# Side-chain swaps in a minibinder against a HepT-like protein

The target is a HepT-like domain-containing protein from Clostridia.

Target sequence: MSPDLMVMEARIRKELSQLQKLEKELAGILKAGETKMESVRLRAYASILHDFYSGIEKIFITIAREIDQSIPTGEGWHRQLLEQMTLDLPTKRPAVIDAKFAAQLQEYLSFRHRFRNLYGYELQWLKMEDLVKNMGPVLKDFKIYIEKFLGVLSDIMK

Starting minibinder: MRRLSKAEAAALERKLDRKIFGIAWPYYLEFRAAGLEDDPEAKRLTSKGYRRMRRLLAELSPEEFLRVIDEVDRKYMRRVERIIRRARRRR

A model of the two together, with the target as the first chain:
Amino acid sequence: MSPDLMVMEARIRKELSQLQKLEKELAGILKAGETKMESVRLRAYASILHDFYSGIEKIFITIAREIDQSIPTGEGWHRQLLEQMTLDLPTKRPAVIDAKFAAQLQEYLSFRHRFRNLYGYELQWLKMEDLVKNMGPVLKDFKIYIEKFLGVLSDIMK
Amino acid sequence: MRRLSKAEAAALERKLDRKIFGIAWPYYLEFRAAGLEDDPEAKRLTSKGYRRMRRLLAELSPEEFLRVIDEVDRKYMRRVERIIRRARRRR
């Protein structure tokens, strides 16, 4: 693998490590039980969900910068970047994720957008419950997609 | 020919590396479409194509490389097609 792509892989793996720490933090908060104020727990969850998508997005930005050489700009660029990761780019790289998984990630992106425009006391468990409960499984799947993508690159360049 | 700065030489190397990968990864796409994504022969051919183009890049001027790369690509694509046809007959 070329030196530039080796650095890219190292950066991606560092960010995957950060996402793993985030999942550990979430699991700890879920285990802490019901003795804490619900508002405090909801703010912790919302912050974790925000950081979760932001970490995934950093990985996508790294791929777009280093391989695609094209990062979306303008209105809606966050969604365009997510869509870009579902595409086979004929002269550059295979798809990183499929459209079905991108739809799952879109829910986290949509939450991050709403969270930036809310006061903490406006947070509602009912609207966050599935995101919180599914974050671990989604991260597990995301790691599988990334390992497959990096494996395809490595196998071609071997 | 004008001498490249350190930054210009690094940028050119990255551009040419991406070009070679851009030629070779479609061989993987063809194999994936044929259900041969994990086939050892398919994977070996794709890697051989990439390495061949890397060697040519190291041995040839950029002008010579660009002149020959299309023919090299066509030869490897024909081999890709033969592997796919062979696999279809076994089914």

All structures and binding outcomes here are computed predictions, and none comes from an experiment.

## Glutamate in place of Asp17, asparagine in place of Pro26

With these two swaps in the binder's first helix, computed binding goes down. Asp17 only grazes the target's Ser2, whereas the longer glutamate lies near the target's Asp4, a like charge. Asn26, like the proline, makes little contact. Neighboring contacts also rearrange, so neither swap can be singled out. The starting sequence remains the working design.

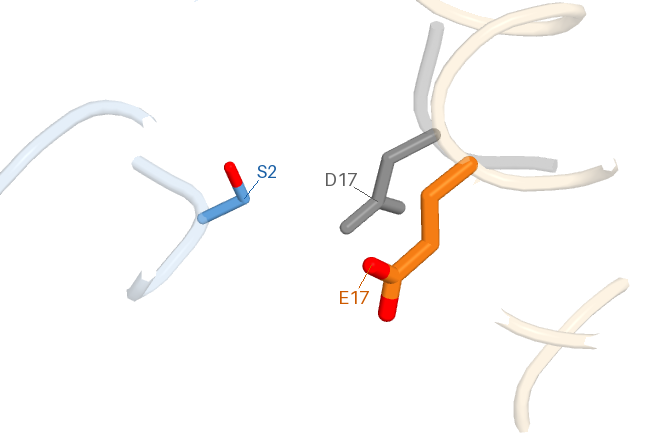
Glutamate in place of Asp17 near Ser2, with the old side chain gray, the new one orange and target residues blue. Here and below, any dashes link polar atoms that lie close in one sampled model; the text counts only contacts that most of the models share.

## Glutamine in place of Tyr28, aspartate in place of Glu37

This pair is predicted to impair binding severely. Tyr28 rests against the target's Val152 and Ile156, and Glu37, in a binder loop, forms a salt bridge with the target's Lys148. The mutant cannot be placed reliably on the target. Lost nonpolar packing and a shorter acid could both contribute.

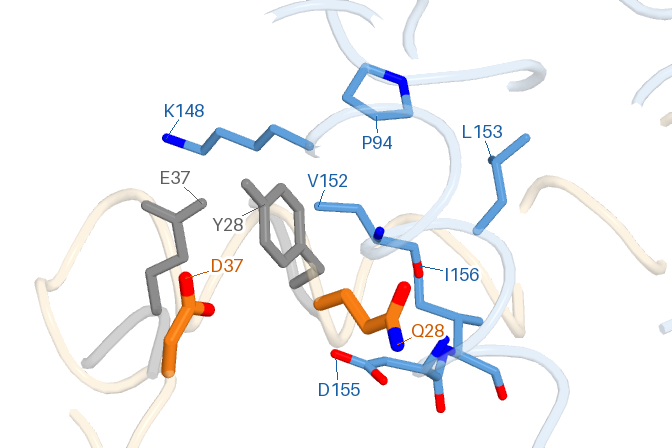
Glutamine in place of Tyr28 and aspartate in place of Glu37, overlaid on the earlier pose near target Lys148, Val152 and Ile156.

## Arginine in place of Lys43

Computed binding falls with this swap in the second helix. Lysine both packs against the target's Asp155 and pairs with its charge. Arginine keeps the salt bridge but loses the packing, suggesting that fit matters alongside charge.

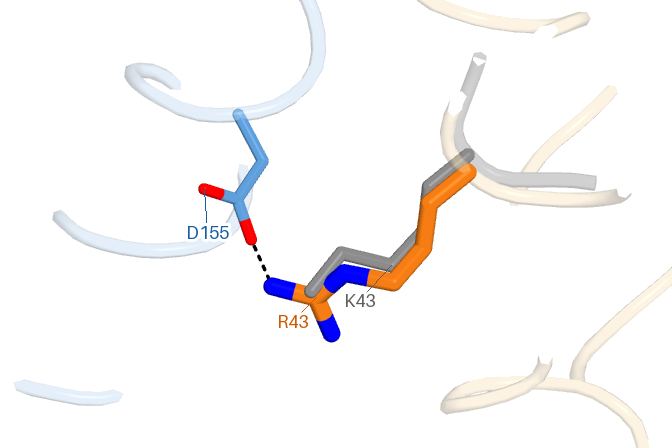
Arginine in place of Lys43, beside target Asp155.

## Histidine in place of Glu13, leucine in place of Phe21

Together these swaps are predicted to improve binding. Position 13 has no lasting target contact in either form. Phe21 spans the target's Lys92 to Pro94 loop and its helical Leu153, Ile156 and Met157, while leucine keeps only Leu153 and Met157. The binder's Arg18 gains contact with the target's Leu5 and a hydrogen bond to the Glu66 backbone. The smaller side chain may let the helix settle better, although its effect is not isolated. This mutant becomes the working design.

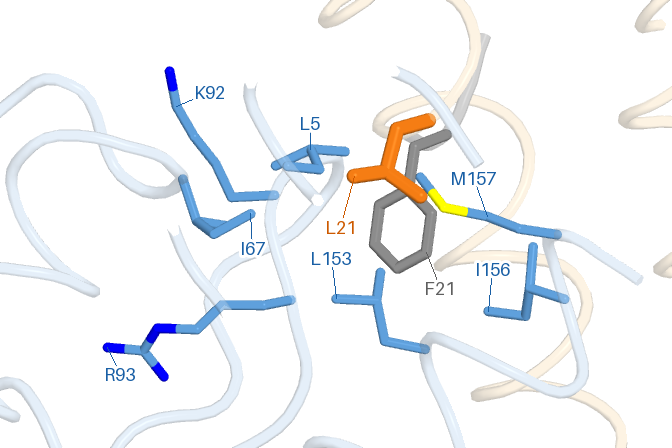
Leucine in place of Phe21, among target residues including Lys92, Arg93, Leu153, Ile156 and Met157.

## Tyrosine in place of Arg14, glutamate in place of Leu29

Computed binding drops sharply. Tyr14 keeps arginine's packing on the target's Asp4, reaches Gln69 and hydrogen-bonds to Glu66, but brings no positive charge to this acidic patch. Glu29 largely gives up leucine's contact with the target's Pro94, and the binder's Arg32 loses its salt bridge to Asp88. Either swap could be responsible, and neither is kept.

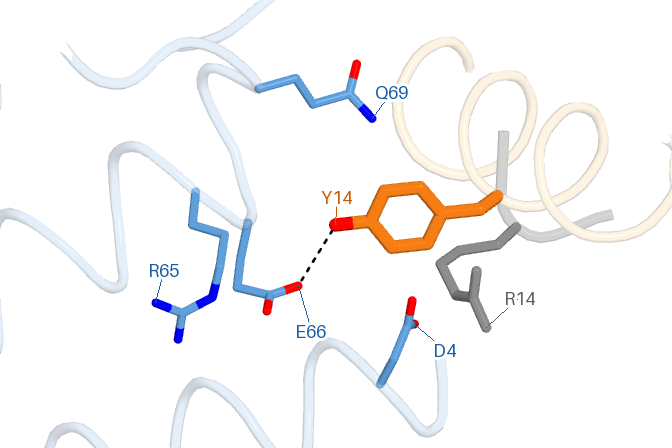
Tyrosine in place of Arg14, near target Asp4, Glu66 and Gln69.

## Alanine in place of Tyr28

Predicted binding weakens. In the working design, the tyrosine lies against the target's Pro94 and Val152, whereas alanine only brushes Val152, Asp155 and Ile156. The salt bridges from the binder's Arg32 and Glu37 also disappear, so the ring probably helps hold this end of the interface in position.

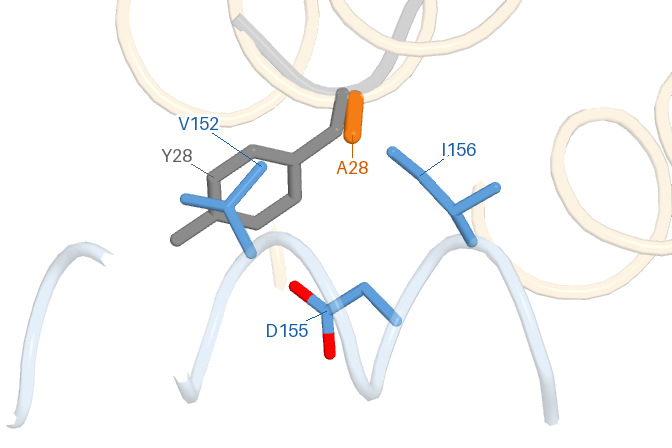
Alanine in place of Tyr28 near target Val152, Asp155 and Ile156, with the old binder overlaid on the new pose.

## Phenylalanine in place of Ser47

This second-helix swap is predicted to impair binding greatly. Serine hydrogen-bonds to the backbone of the target's terminal Lys158. Phenylalanine packs against Met157 and Lys158 but cannot make that bond, and the binder's Arg51 loses its own bond to the same backbone. The ring likely crowds a site suited to a small polar group.

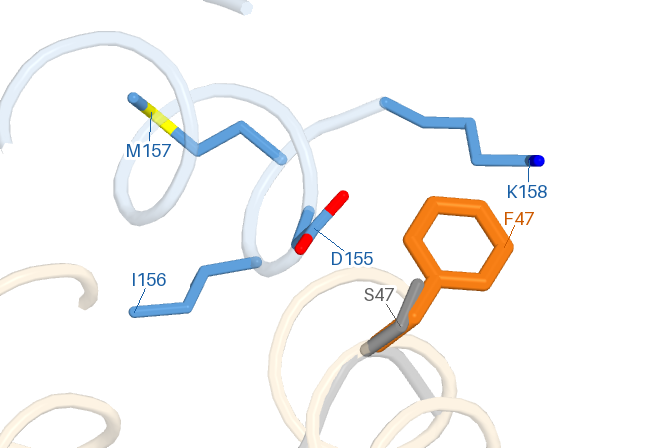
Phenylalanine in place of Ser47, beside target Met157 and Lys158.

## Lysine in place of Leu21

Computed binding goes down steeply. Leucine contacts the target's Leu153 and Met157, but lysine retains only Met157, and the binder's Arg18 loses its contacts with Asp4 and Leu5. The cost of putting a charge in nonpolar surroundings is a likely cause.

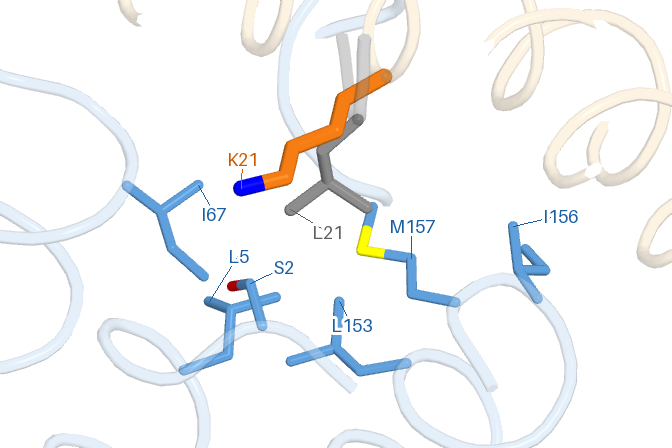
Lysine in place of Leu21, near target Leu5, Leu153 and Met157.

## Glutamine in place of Gly22

The mutant is predicted to bind less well. Glycine, in the first helix, scarcely meets the target's Thr91 and Lys92, while glutamine packs against both. The added contact does not account for the decline, though the loop may leave too little room for a long side chain.

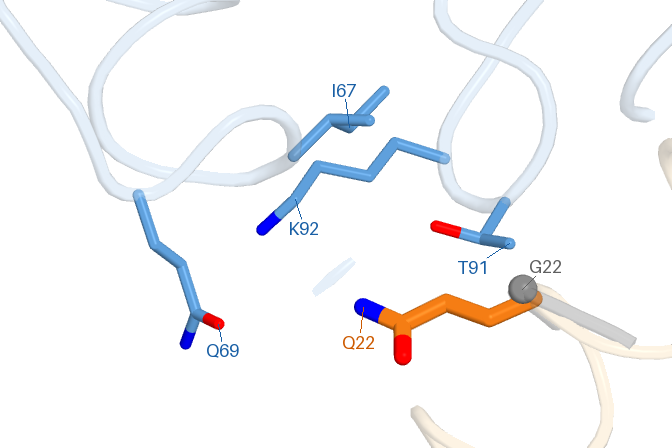
Glutamine in place of Gly22, beside target Thr91 and Lys92.

## Arginine in place of Gly22

Computed binding again declines. Arginine packs against the same loop residues and adds hydrogen bonds to the target's Gln69 and the Ile67 backbone. Both longer side chains thus make more contact yet fare worse, consistent with a need for close approach here. Glycine stays.

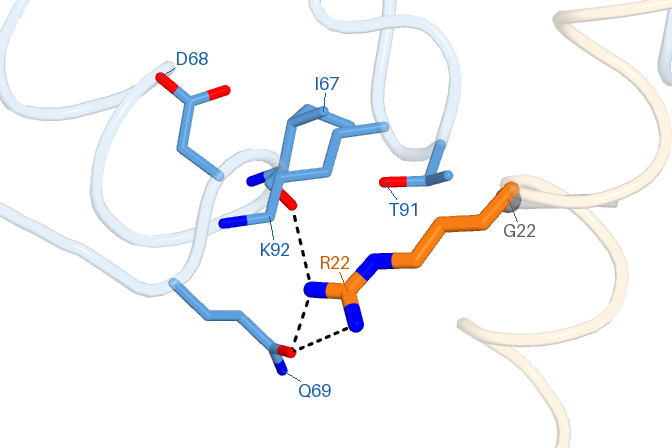
Arginine in place of Gly22, near target Ile67, Gln69, Thr91 and Lys92.

## Isoleucine in place of Tyr50

A large loss of binding is predicted. From the second helix, tyrosine covers the target's Ile156 and Met157, whereas isoleucine reaches only Ile156. The binder's Pro26, Tyr28 and Leu29 gain contacts, but these do not compensate. The site appears to need the ring's reach as well as a nonpolar surface.

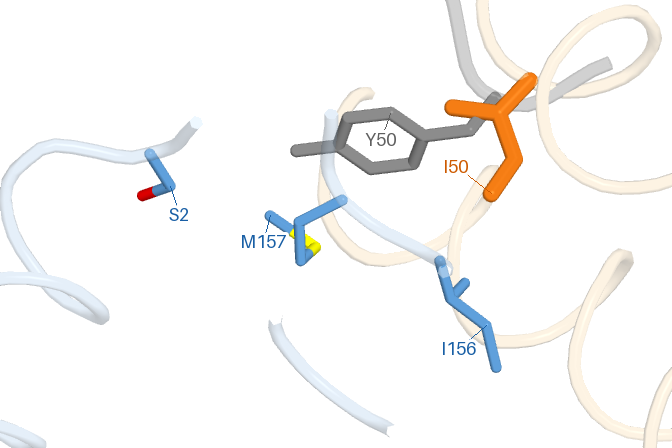
Isoleucine in place of Tyr50, near target Ile156 and Met157.

## Serine in place of Tyr28

Computed binding falls dramatically. The ring that lies against the target's Pro94 and Val152 is gone, and the mutant adopts no dependable binding position. Serine fares worse than alanine, perhaps because it adds a polar group at a nonpolar patch on top of the loss of bulk.

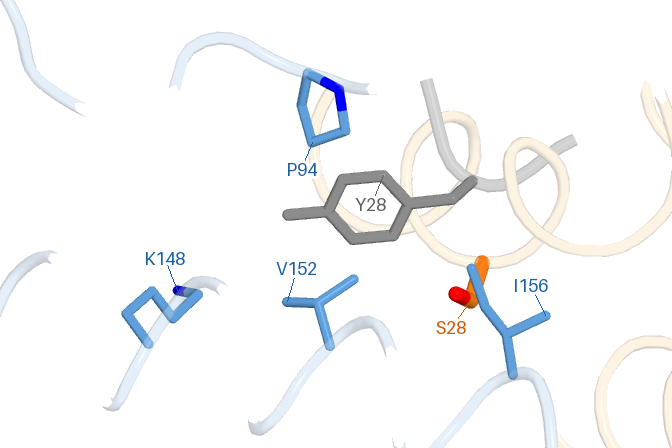
Serine in place of Tyr28, overlaid on the earlier pose near target Pro94, Val152 and Ile156.

## Glutamate in place of Leu21

This swap is predicted to impair binding heavily, leaving the mutant's placement uncertain. It puts an acid where leucine meets the target's Leu153 and Met157. Since lysine is also poorly tolerated, the site seems to disfavor charge of either sign.

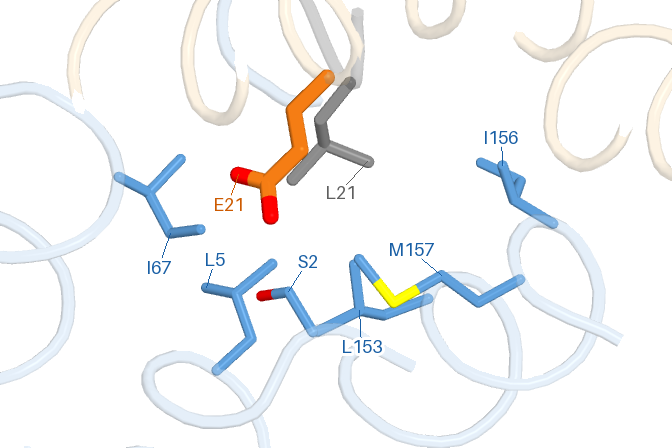
Glutamate in place of Leu21, overlaid on the earlier pose near target Leu5, Leu153 and Met157.

## Isoleucine in place of Trp25

Computed binding goes up substantially. Tryptophan, in the first helix, hydrogen-bonds to the target's Lys92 backbone and packs between that loop and Phe149, Val152, Leu153 and Ile156. Isoleucine contacts only the loop, at Pro90, Lys92 and Arg93. The binder's Pro26 and Leu29 now meet Pro90 and its Tyr28 reaches Ile156, although Leu21 leaves Leu153.

Removing the bulky indole may let the helix seat more comfortably. The new neighboring contacts are not a full explanation, since they also appear with isoleucine in place of Tyr50. This mutant becomes the working design.

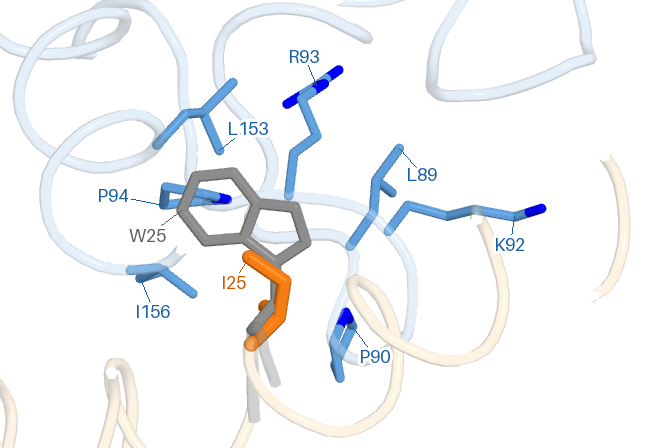
Isoleucine in place of Trp25, among target residues including Pro90, Lys92, Arg93, Leu153 and Ile156.

## Phenylalanine in place of Tyr28, leucine in place of Arg32

Predicted binding suffers a major decline. Phenylalanine preserves tyrosine's packing on the target's Pro94, Val152 and Ile156. Leucine, however, loses arginine's salt bridge to the target's Asp88 and finds no steady partner, and the binder's Glu37 separates from Lys148. The lost charge pairs are the likelier cause, but a role for the tyrosine hydroxyl cannot be excluded. Neither swap is kept.

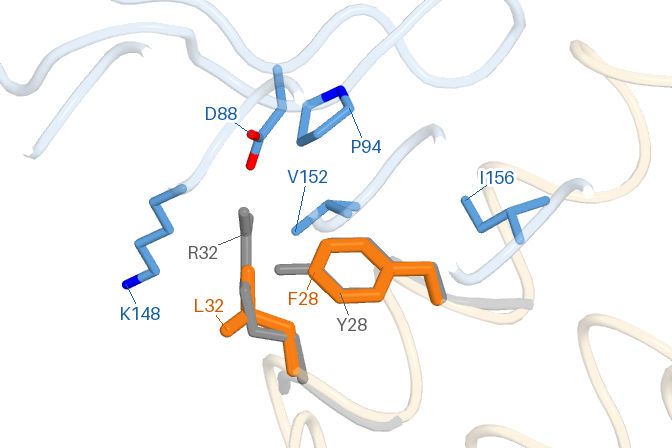
Phenylalanine in place of Tyr28 and leucine in place of Arg32, near target Asp88, Pro94, Lys148, Val152 and Ile156.

## The final design

The best design carries histidine in place of Glu13, leucine in place of Phe21 and isoleucine in place of Trp25. It is predicted to bind far better than the starting minibinder, with a confidently modelled interface.

Final sequence: MRRLSKAEAAALHRKLDRKILGIAIPYYLEFRAAGLEDDPEAKRLTSKGYRRMRRLLAELSPEEFLRVIDEVDRKYMRRVERIIRRARRRR

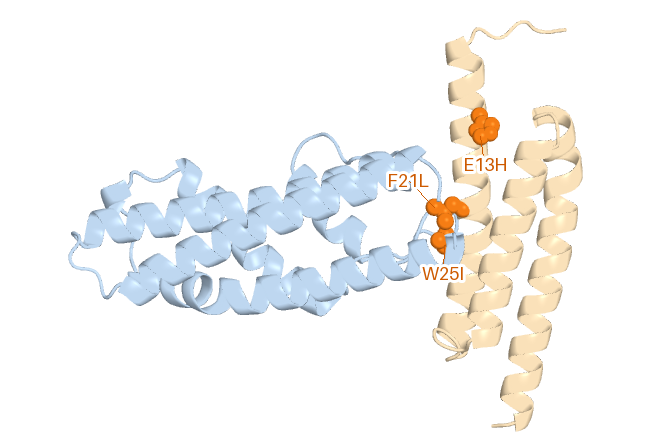
The final complex, with the target pale blue, the binder pale orange and the side chains that differ from the start as orange spheres.

## What the target wants from a binder

The predictions favor a nonpolar center facing the target's Pro90 to Pro94 loop and its Val152 to Met157 helix segment. Medium-sized aliphatic side chains suit binder positions 21 and 25, although leucine's advantage at 21 is seen only alongside His13. Tyrosines suit positions 28 and 50, and glycine is preferred at 22.

Around this center, the favored design pairs binder Arg14 and Arg18 with target Asp4 and Glu66, Arg32 with Asp88, Glu37 with Lys148, and Lys43 with Asp155. Its Ser47 and Arg51 hold the target's terminal backbone. Of these positions, only 43 and 47 are tested alone, and both favor the original residue.

The predictions argue against charge at binder position 21, long side chains at 22, tryptophan at 25, a bulky ring at 47, and smaller replacements for Tyr28 or Tyr50. On this target, computed binding appears to depend more on fit than on how much contact a side chain makes.